# Mutations in a minibinder against a *Thermus thermophilus* SIS domain

The target was the SIS domain of glutamine--fructose-6-phosphate aminotransferase [isomerizing] from *Thermus thermophilus*.

Target sequence: LALDPREVDRVHVIACGTASYAGLYGKYLLETLARLPTEWDVASEYRYRDPVVDSRTLALAISQSGETIDTLEGLREAKRKGARSLGVINAKGSTLTREVEDVLYIHAGPEIGVASTKAYTAMLVAMALLAVWFGRARGA

Starting binder sequence: NKEWENMIKKANRVFDLMLKIDAELLKEAKSKIKKKEYRQQAEEIKEAKKITKKLFEKMAKADQ

In silico complex, binder last:
Amino acid sequence: LALDPREVDRVHVIACGTASYAGLYGKYLLETLARLPTEWDVASEYRYRDPVVDSRTLALAISQSGETIDTLEGLREAKRKGARSLGVINAKGSTLTREVEDVLYIHAGPEIGVASTKAYTAMLVAMALLAVWFGRARGA
Amino acid sequence: NKEWENMIKKANRVFDLMLKIDAELLKEAKSKIKKKEYRQQAEEIKEAKKITKKLFEKMAKADQ
Repeated sequence: LALDPREVDRVHVIACGTASYAGLYGKYLLETLARLPTEWDVASEYRYRDPVVDSRTLALAISQSGETIDTLEGLREAKRKGARSLGVINAKGSTLTREVEDVLYIHAGPEIGVASTKAYTAMLVAMALLAVWFGRARGA
Repeated sequence: NKEWENMIKKANRVFDLMLKIDAELLKEAKSKIKKKEYRQQAEEIKEAKKITKKLFEKMAKADQ
């Protein structure tokens, strides 16, 4: 990842549907493991709330398809206001992958075996890994 | 490694909280569709807990 976790003071989670549940639990992981203030929002409402965003805010978009319009529009609003961006995405080549500064892929088809991780399970694991990454970098 | 043991402990606490929240949602759900959804999510949270523990243990070992 190109993002420097020491440049981030807070996170805004942007997701819809099942991904928004993963985002809520991601908020808990980030707060607990990294002590990183995290706001969880439904993507369809985020852009209309005139969110408080600056250059030290990470907009964390979570999407299986990378084509969820409400998530894309929420991300675009955060970026317009100066936020850094990171996508937790399963689908390669999607619109979301092209619009975030960094992508963390949640591969559903592991190269090692026949077993595949369900997208939700993979999203939760990705949140835990991000939380540790932020926590270690921030001395939490 | 004590740092990683602490991280695993904290992560486990959060996953257990996730399961508790999911169980409350299941209890309050009014439709069979919602009940099935929350039951499925509980199994996925348990799986994520297992995978996360294994990954954190592997990362702790790599730091040696």

All structures and binding effects described here were predicted by computation, and none was measured.

## Round 1: L55P

Predicted affinity for the L55P variant fell sharply. Leu55, in the binder's second helix, had rested against target Leu129, and with proline the binder could not be placed reliably. Proline lacks the backbone amide hydrogen that a helix relies on, so it probably disturbed the helix itself. The starting design remained the baseline.

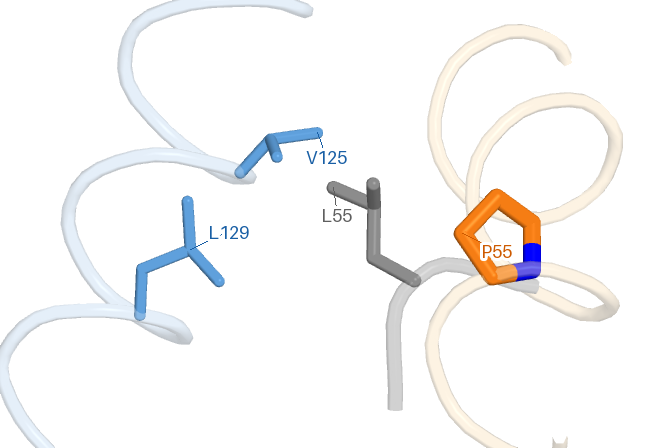
L55P laid onto the earlier design's pose, with the old side chain in gray, the new one in orange, and target Val125 and Leu129 in blue. Only one of the repeated predictions is pictured each time, with dashes for its possible hydrogen bonds; the text counts only contacts that most of the models share.

## Round 2: K10E and A11E

Together, K10E and A11E were predicted to be very detrimental to binding and were dropped. In the binder's first helix, Lys10 had lain against target Thr32 and Leu33, while Ala11 only grazed Leu33. The variant had no well-defined binding mode. Carboxylates beside a leucine may be costly, but neither mutation was tested alone.

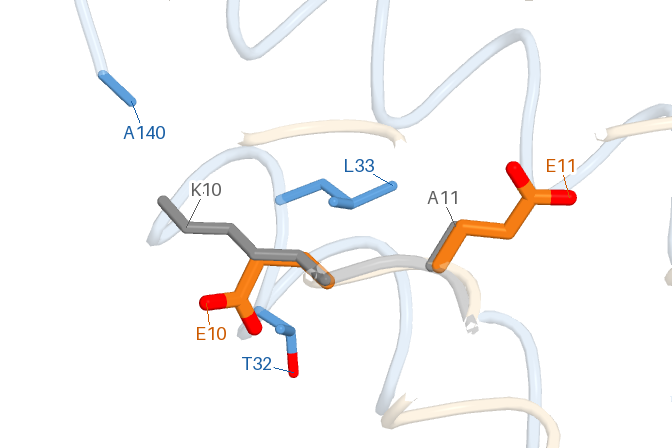
K10E and A11E laid onto the earlier design's pose, with target Thr32, Leu33 and Ala140.

## Round 3: E44F

After E44F, the binder was expected to bind far more loosely. Glu44, in its second helix, had contacted target Tyr120 and hydrogen-bonded to both the backbone and side chain of target Thr121. A phenyl ring is bulky and cannot replace those side-chain bonds, which may be why no convincing complex emerged.

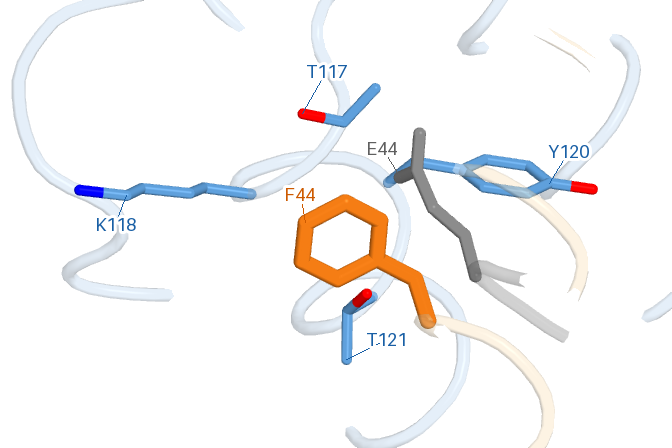
E44F with target Thr117, Lys118, Tyr120 and Thr121.

## Round 4: D22T and E44Q

Under D22T and E44Q, modelled binding was worse, and the binder's position became uncertain. Its Asp22, in the first helix, had only brushed target Tyr25, whereas Glu44 was hydrogen-bonded to target Thr121. That makes the swap of carboxylate for amide at position 44 the likelier cause, though the effects were not separated.

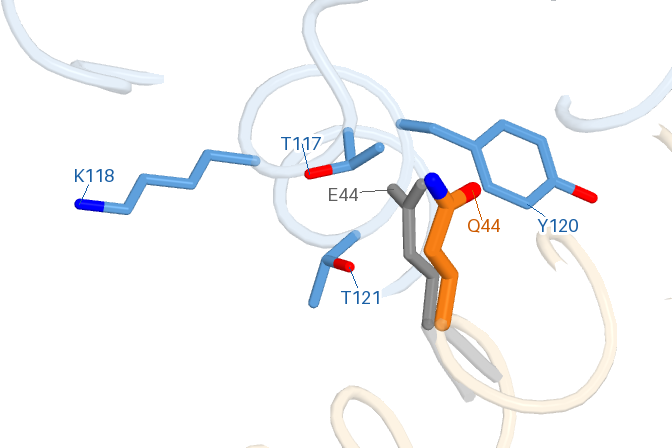
E44Q with target Thr117, Lys118, Tyr120 and Thr121.

## Round 5: M7F and Q40E

The variant with M7F and Q40E was predicted to bind less strongly. Binder Met7, in the first helix, had leaned on target Val132 and Arg136, while Gln40, in the second, had no lasting partner on the target. The resulting complex was too uncertain to show whether the rigid ring or the added charge was responsible.

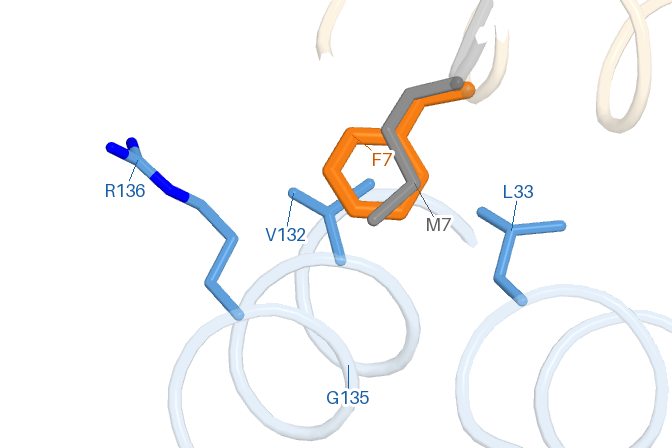
M7F with target Leu33, Val132, Gly135 and Arg136.

## Round 6: I21V

Carrying I21V, the binder formed a much weaker predicted interaction than the baseline did. Ile21, in its first helix, had sat against target Tyr25 and Tyr28, and the valine variant found no settled placement. Shorter reach toward those rings may have mattered, but the contacts hardly explain so large a penalty for one methyl group.

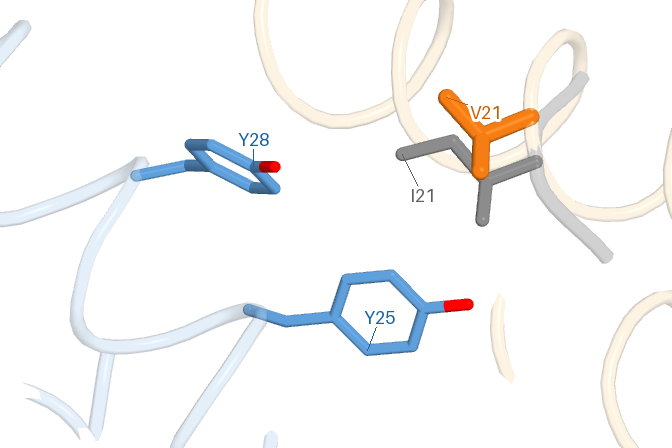
I21V with target Tyr25 and Tyr28.

## Round 7: M18G

Computed affinity dropped steeply with M18G. Met18, in the binder's first helix, had touched target Tyr25 and Leu29, and with glycine the model gave no dependable complex. Glycine offers no side chain to bury and makes a helix more flexible, and either could have contributed.

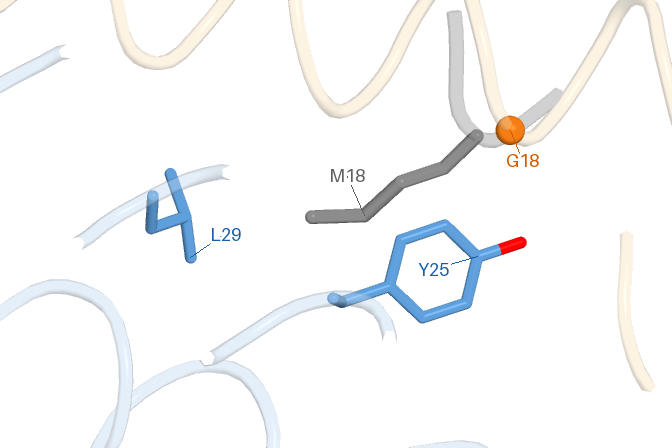
M18G with target Tyr25 and Leu29.

## Round 8: F15D and E37R

Relative to the baseline, F15D with E37R was expected to be very harmful to binding. Binder Phe15, in the first helix, had made only glancing contact with target Leu124, and Glu37, in the second, had no steady contact. The variant could not be positioned with confidence. Such sparse contacts do not explain the loss, although Phe15 may have supported the binder's own fold.

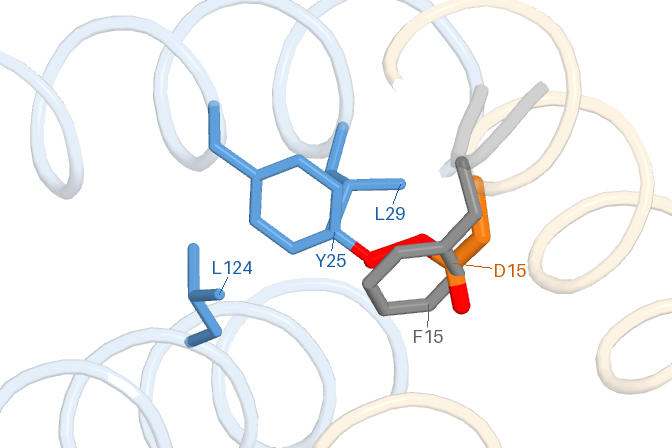
F15D with target Tyr25, Leu29 and Leu124.

## Round 9: Q41R

After Q41R, the binder was predicted to hold the target more loosely. Gln41, in its second helix, had contacted target Tyr120. Arginine kept that contact and reached target Tyr21, and binder Asp22 gained a hydrogen bond to target Tyr25. However, binder Glu44 lost a hydrogen bond to target Thr121, which may have outweighed the gains. The baseline was still the starting design.

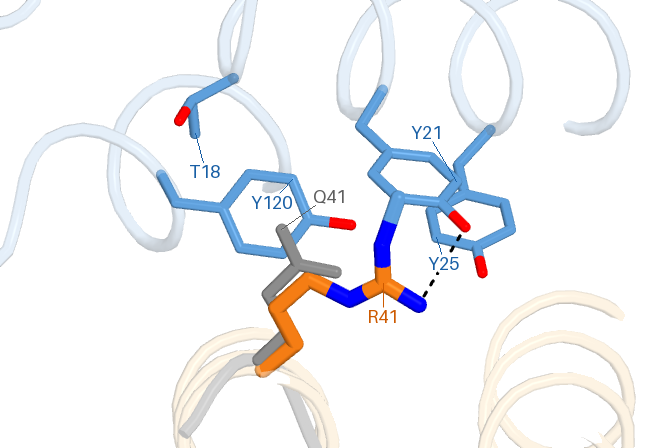
Q41R with target Thr18, Tyr21, Tyr25 and Tyr120.

## Round 10: M18A

Under M18A, predicted binding was better. Alanine kept methionine's contact with target Tyr25 and gave up target Leu29. Elsewhere, binder Leu25 and Tyr38 came against target Tyr21, and binder Ile45 against target Tyr120. The smaller side chain plausibly let both helices settle closer while, unlike glycine, retaining a methyl group and a strong helical preference. This variant became the baseline.

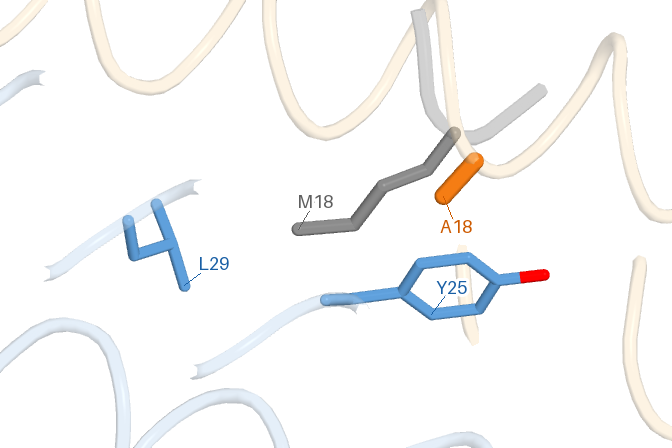
M18A with target Tyr25 and Leu29.

## Round 11: E44N

The E44N variant was expected to bind far less strongly than the new baseline. There, binder Glu44 lay against target Lys118, Tyr120 and Thr121, with hydrogen bonds that included the backbone of the latter two. With asparagine, no clear binding mode remained. In this background, the shorter, neutral side chain may have been unable to sustain that network.

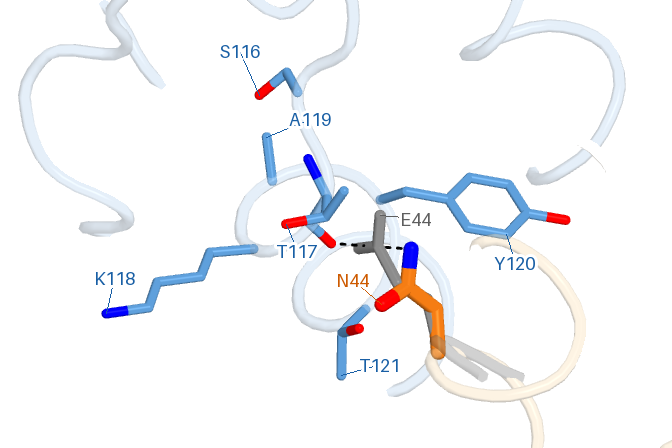
E44N with the target stretch from Ser116 to Thr121.

## Round 12: W4E

With W4E, the binder's computed interaction was far weaker than the baseline's, and its placement was unreliable. Trp4, near the start of its first helix, had covered target Val132 and Arg136. Glutamate could in principle pair with the arginine, but this patch seemed to need the broad surface of the indole more.

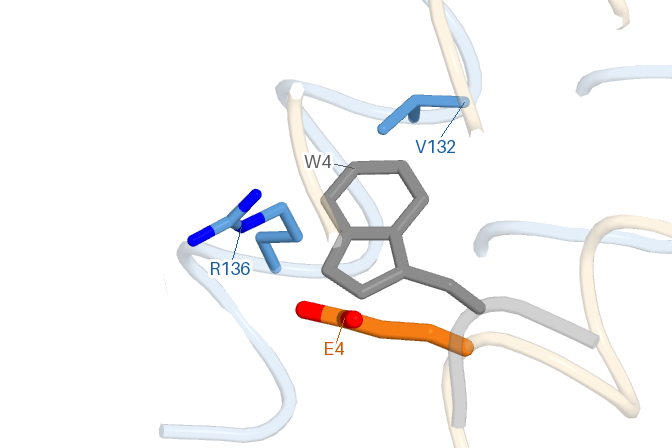
W4E with target Val132 and Arg136.

## Round 13: W4Q and K10Y

Predicted affinity for the variant with W4Q and K10Y went down a long way. Binder Trp4 had engaged target Val132 and Arg136, and binder Lys10 target Thr32 and Leu33, but the new contacts could not be assigned. Removing the indole again fits the previous round, although tyrosine at position 10 may have added to the damage.

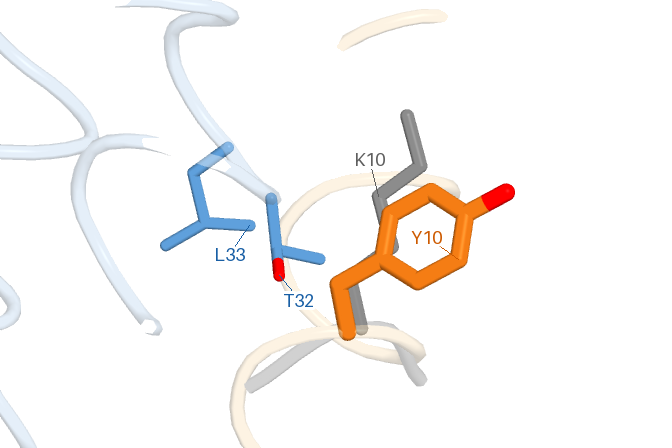
K10Y laid onto the earlier design's pose, with target Thr32 and Leu33.

## Round 14: E44F

E44F, now on the M18A baseline, was again predicted to be very detrimental to binding. The binder lost the carboxylate that had bonded to target Tyr120 and Thr121, and no credible complex resulted. In both backgrounds, a large nonpolar ring appeared ill suited to this polar site.

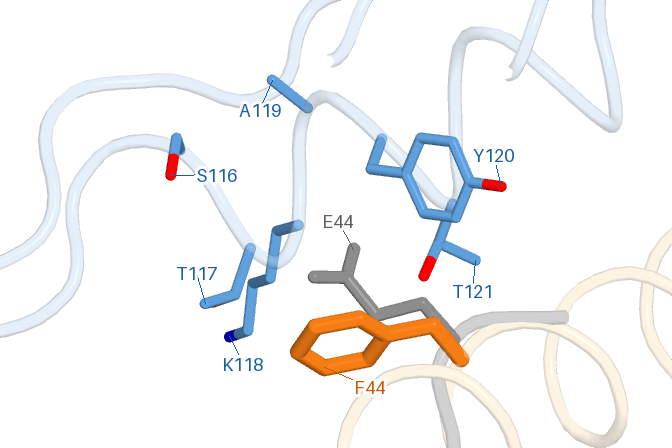
E44F with the target stretch from Ser116 to Thr121.

## Round 15: M7Y

After M7Y, the binder was predicted to bind tighter. In the M18A baseline, its Met7 touched only target Leu33. Tyrosine kept that contact, extended to target Val132 and Arg136, and hydrogen-bonded to the Arg136 backbone, although binder Thr52 lost touch with target Ala128.

The hydroxyl may explain the contrast with phenylalanine in round 5, but that variant also carried Q40E and still had Met18. M7Y joined M18A in the baseline.

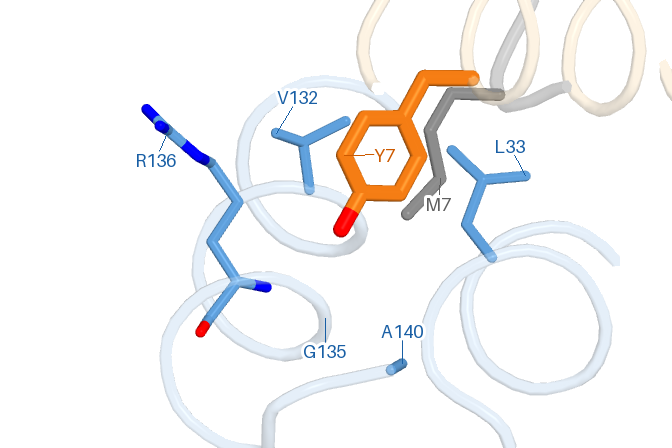
M7Y with target Leu33, Val132, Gly135, Arg136 and Ala140.

## Round 16: Y7T

Under Y7T, modelled binding was much worse. Binder Thr7 still met target Leu33, but the contacts with target Val132 and Arg136 disappeared, including the backbone hydrogen bond. Threonine also has a hydroxyl, yet was presumably too short to span this patch. Tyr7 stayed.

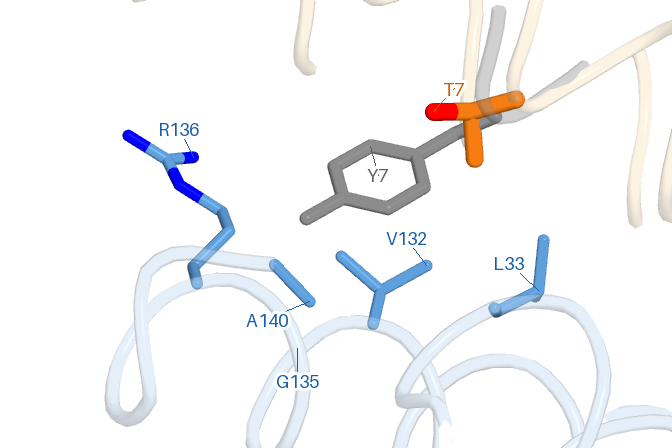
Y7T with target Leu33, Val132, Gly135, Arg136 and Ala140.

## Round 17: D22T and L55A

The variant with D22T and L55A was expected to bind more strongly. Binder Thr22 only skimmed target Tyr25, as aspartate had, and binder Ile21 lost its contact with that ring. Ala55 gave up most of leucine's contact with target Leu129, and binder Met59, a helical turn along, took it up.

Alanine may have made room for Met59 while preserving the helix, as proline would not. Neither mutation was tested alone, so the gain belongs to the pair, and both were carried forward.

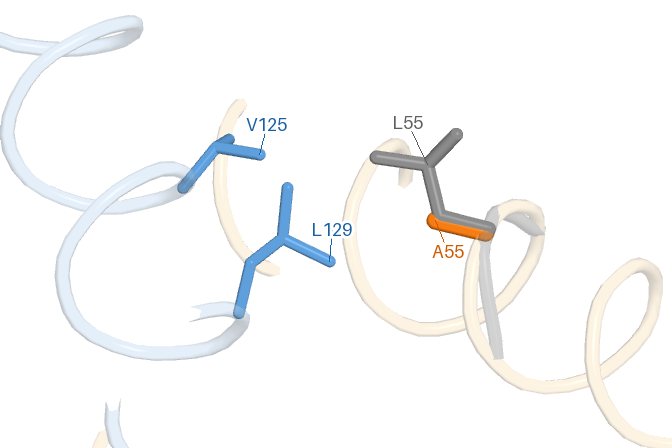
L55A with target Val125 and Leu129.

## Round 18: E44N

Carrying E44N, the binder formed a predicted interaction that roughly matched the baseline's. Asn44 lost glutamate's contact with target Lys118 and its bonds to the Tyr120 and Thr121 backbone. It stayed against both of those residues, kept the other hydrogen bonds to Thr121, and bonded to the backbone of target Thr117.

The mutations adopted since round 11 may have steadied the interface enough to tolerate this arrangement. With no gain, Glu44 was retained.

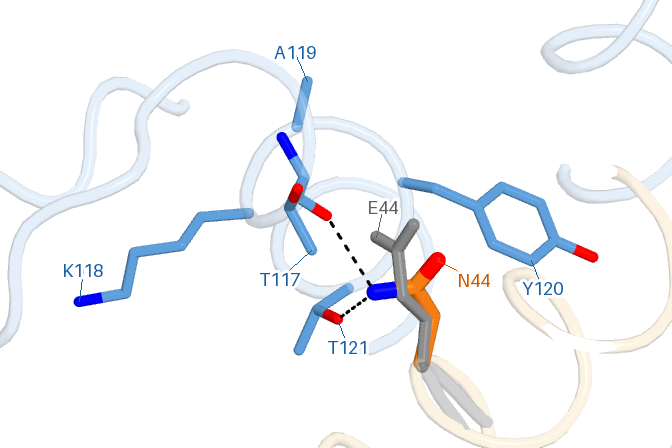
E44N with the target stretch from Thr117 to Thr121.

## Round 19: K10T

Predicted affinity went down with K10T. Binder Thr10 contacted target Thr32 and Leu33 as lysine had, so the visible losses lay elsewhere. Binder Tyr7 lost its hydrogen bond to the target Arg136 backbone, and binder Val14 and Tyr38 parted from target Thr32 and Tyr21, respectively. The β-branched threonine may have shifted how the binder sat. Lys10 was kept.

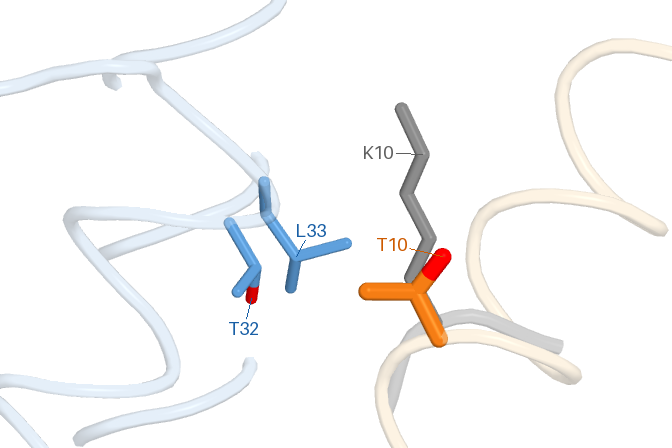
K10T with target Thr32 and Leu33.

## The final design: M7Y, M18A, D22T and L55A together

The best design was the round 17 variant, carrying M7Y, M18A, D22T and L55A. Its predicted binding was far better than that of the start, and its interface was modelled with confidence.

Final binder sequence: NKEWENYIKKANRVFDLALKITAELLKEAKSKIKKKEYRQQAEEIKEAKKITKKAFEKMAKADQ

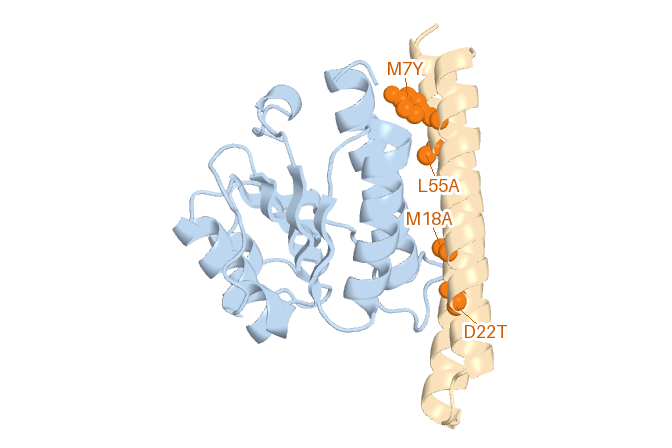
The whole final complex, with the target in pale blue, the binder in pale orange, and the side chains that differ from the start as orange spheres.

## What this target wants from a binder

The predictions favored large aromatic side chains at target Val132 and Arg136: tryptophan at binder position 4, and tyrosine at 7, which also bonded to the target backbone. Binder Glu3 and Asp63 formed salt bridges with Arg136, though neither was varied.

Along the rest of the binder's first helix, they favored lysine at 10 against target Thr32 and Leu33, alanine at 18 against target Tyr25, and isoleucine over valine at 21. Binder Val14 and Leu17 met target Tyr28, while binder Leu25 and Tyr38 met target Tyr21.

On the second helix, position 44 called for hydrogen bonding around target Tyr120 and Thr121. Glutamate was the most dependable choice, and asparagine matched it only in the final background. Binder Ile45, Ala48, Ile51, Phe56 and Met59 covered the target's nonpolar face from Leu124 to Val132, and alanine at 55 was favored in combination with threonine at 22.

The predictions argued against proline or glycine at the helical positions tried, phenylalanine at 44, arginine at 41, threonine at 10, and smaller polar residues in place of Trp4 or Tyr7. Acidic residues at 10, 11 and 15 also fared badly, though they were tested only in paired mutations.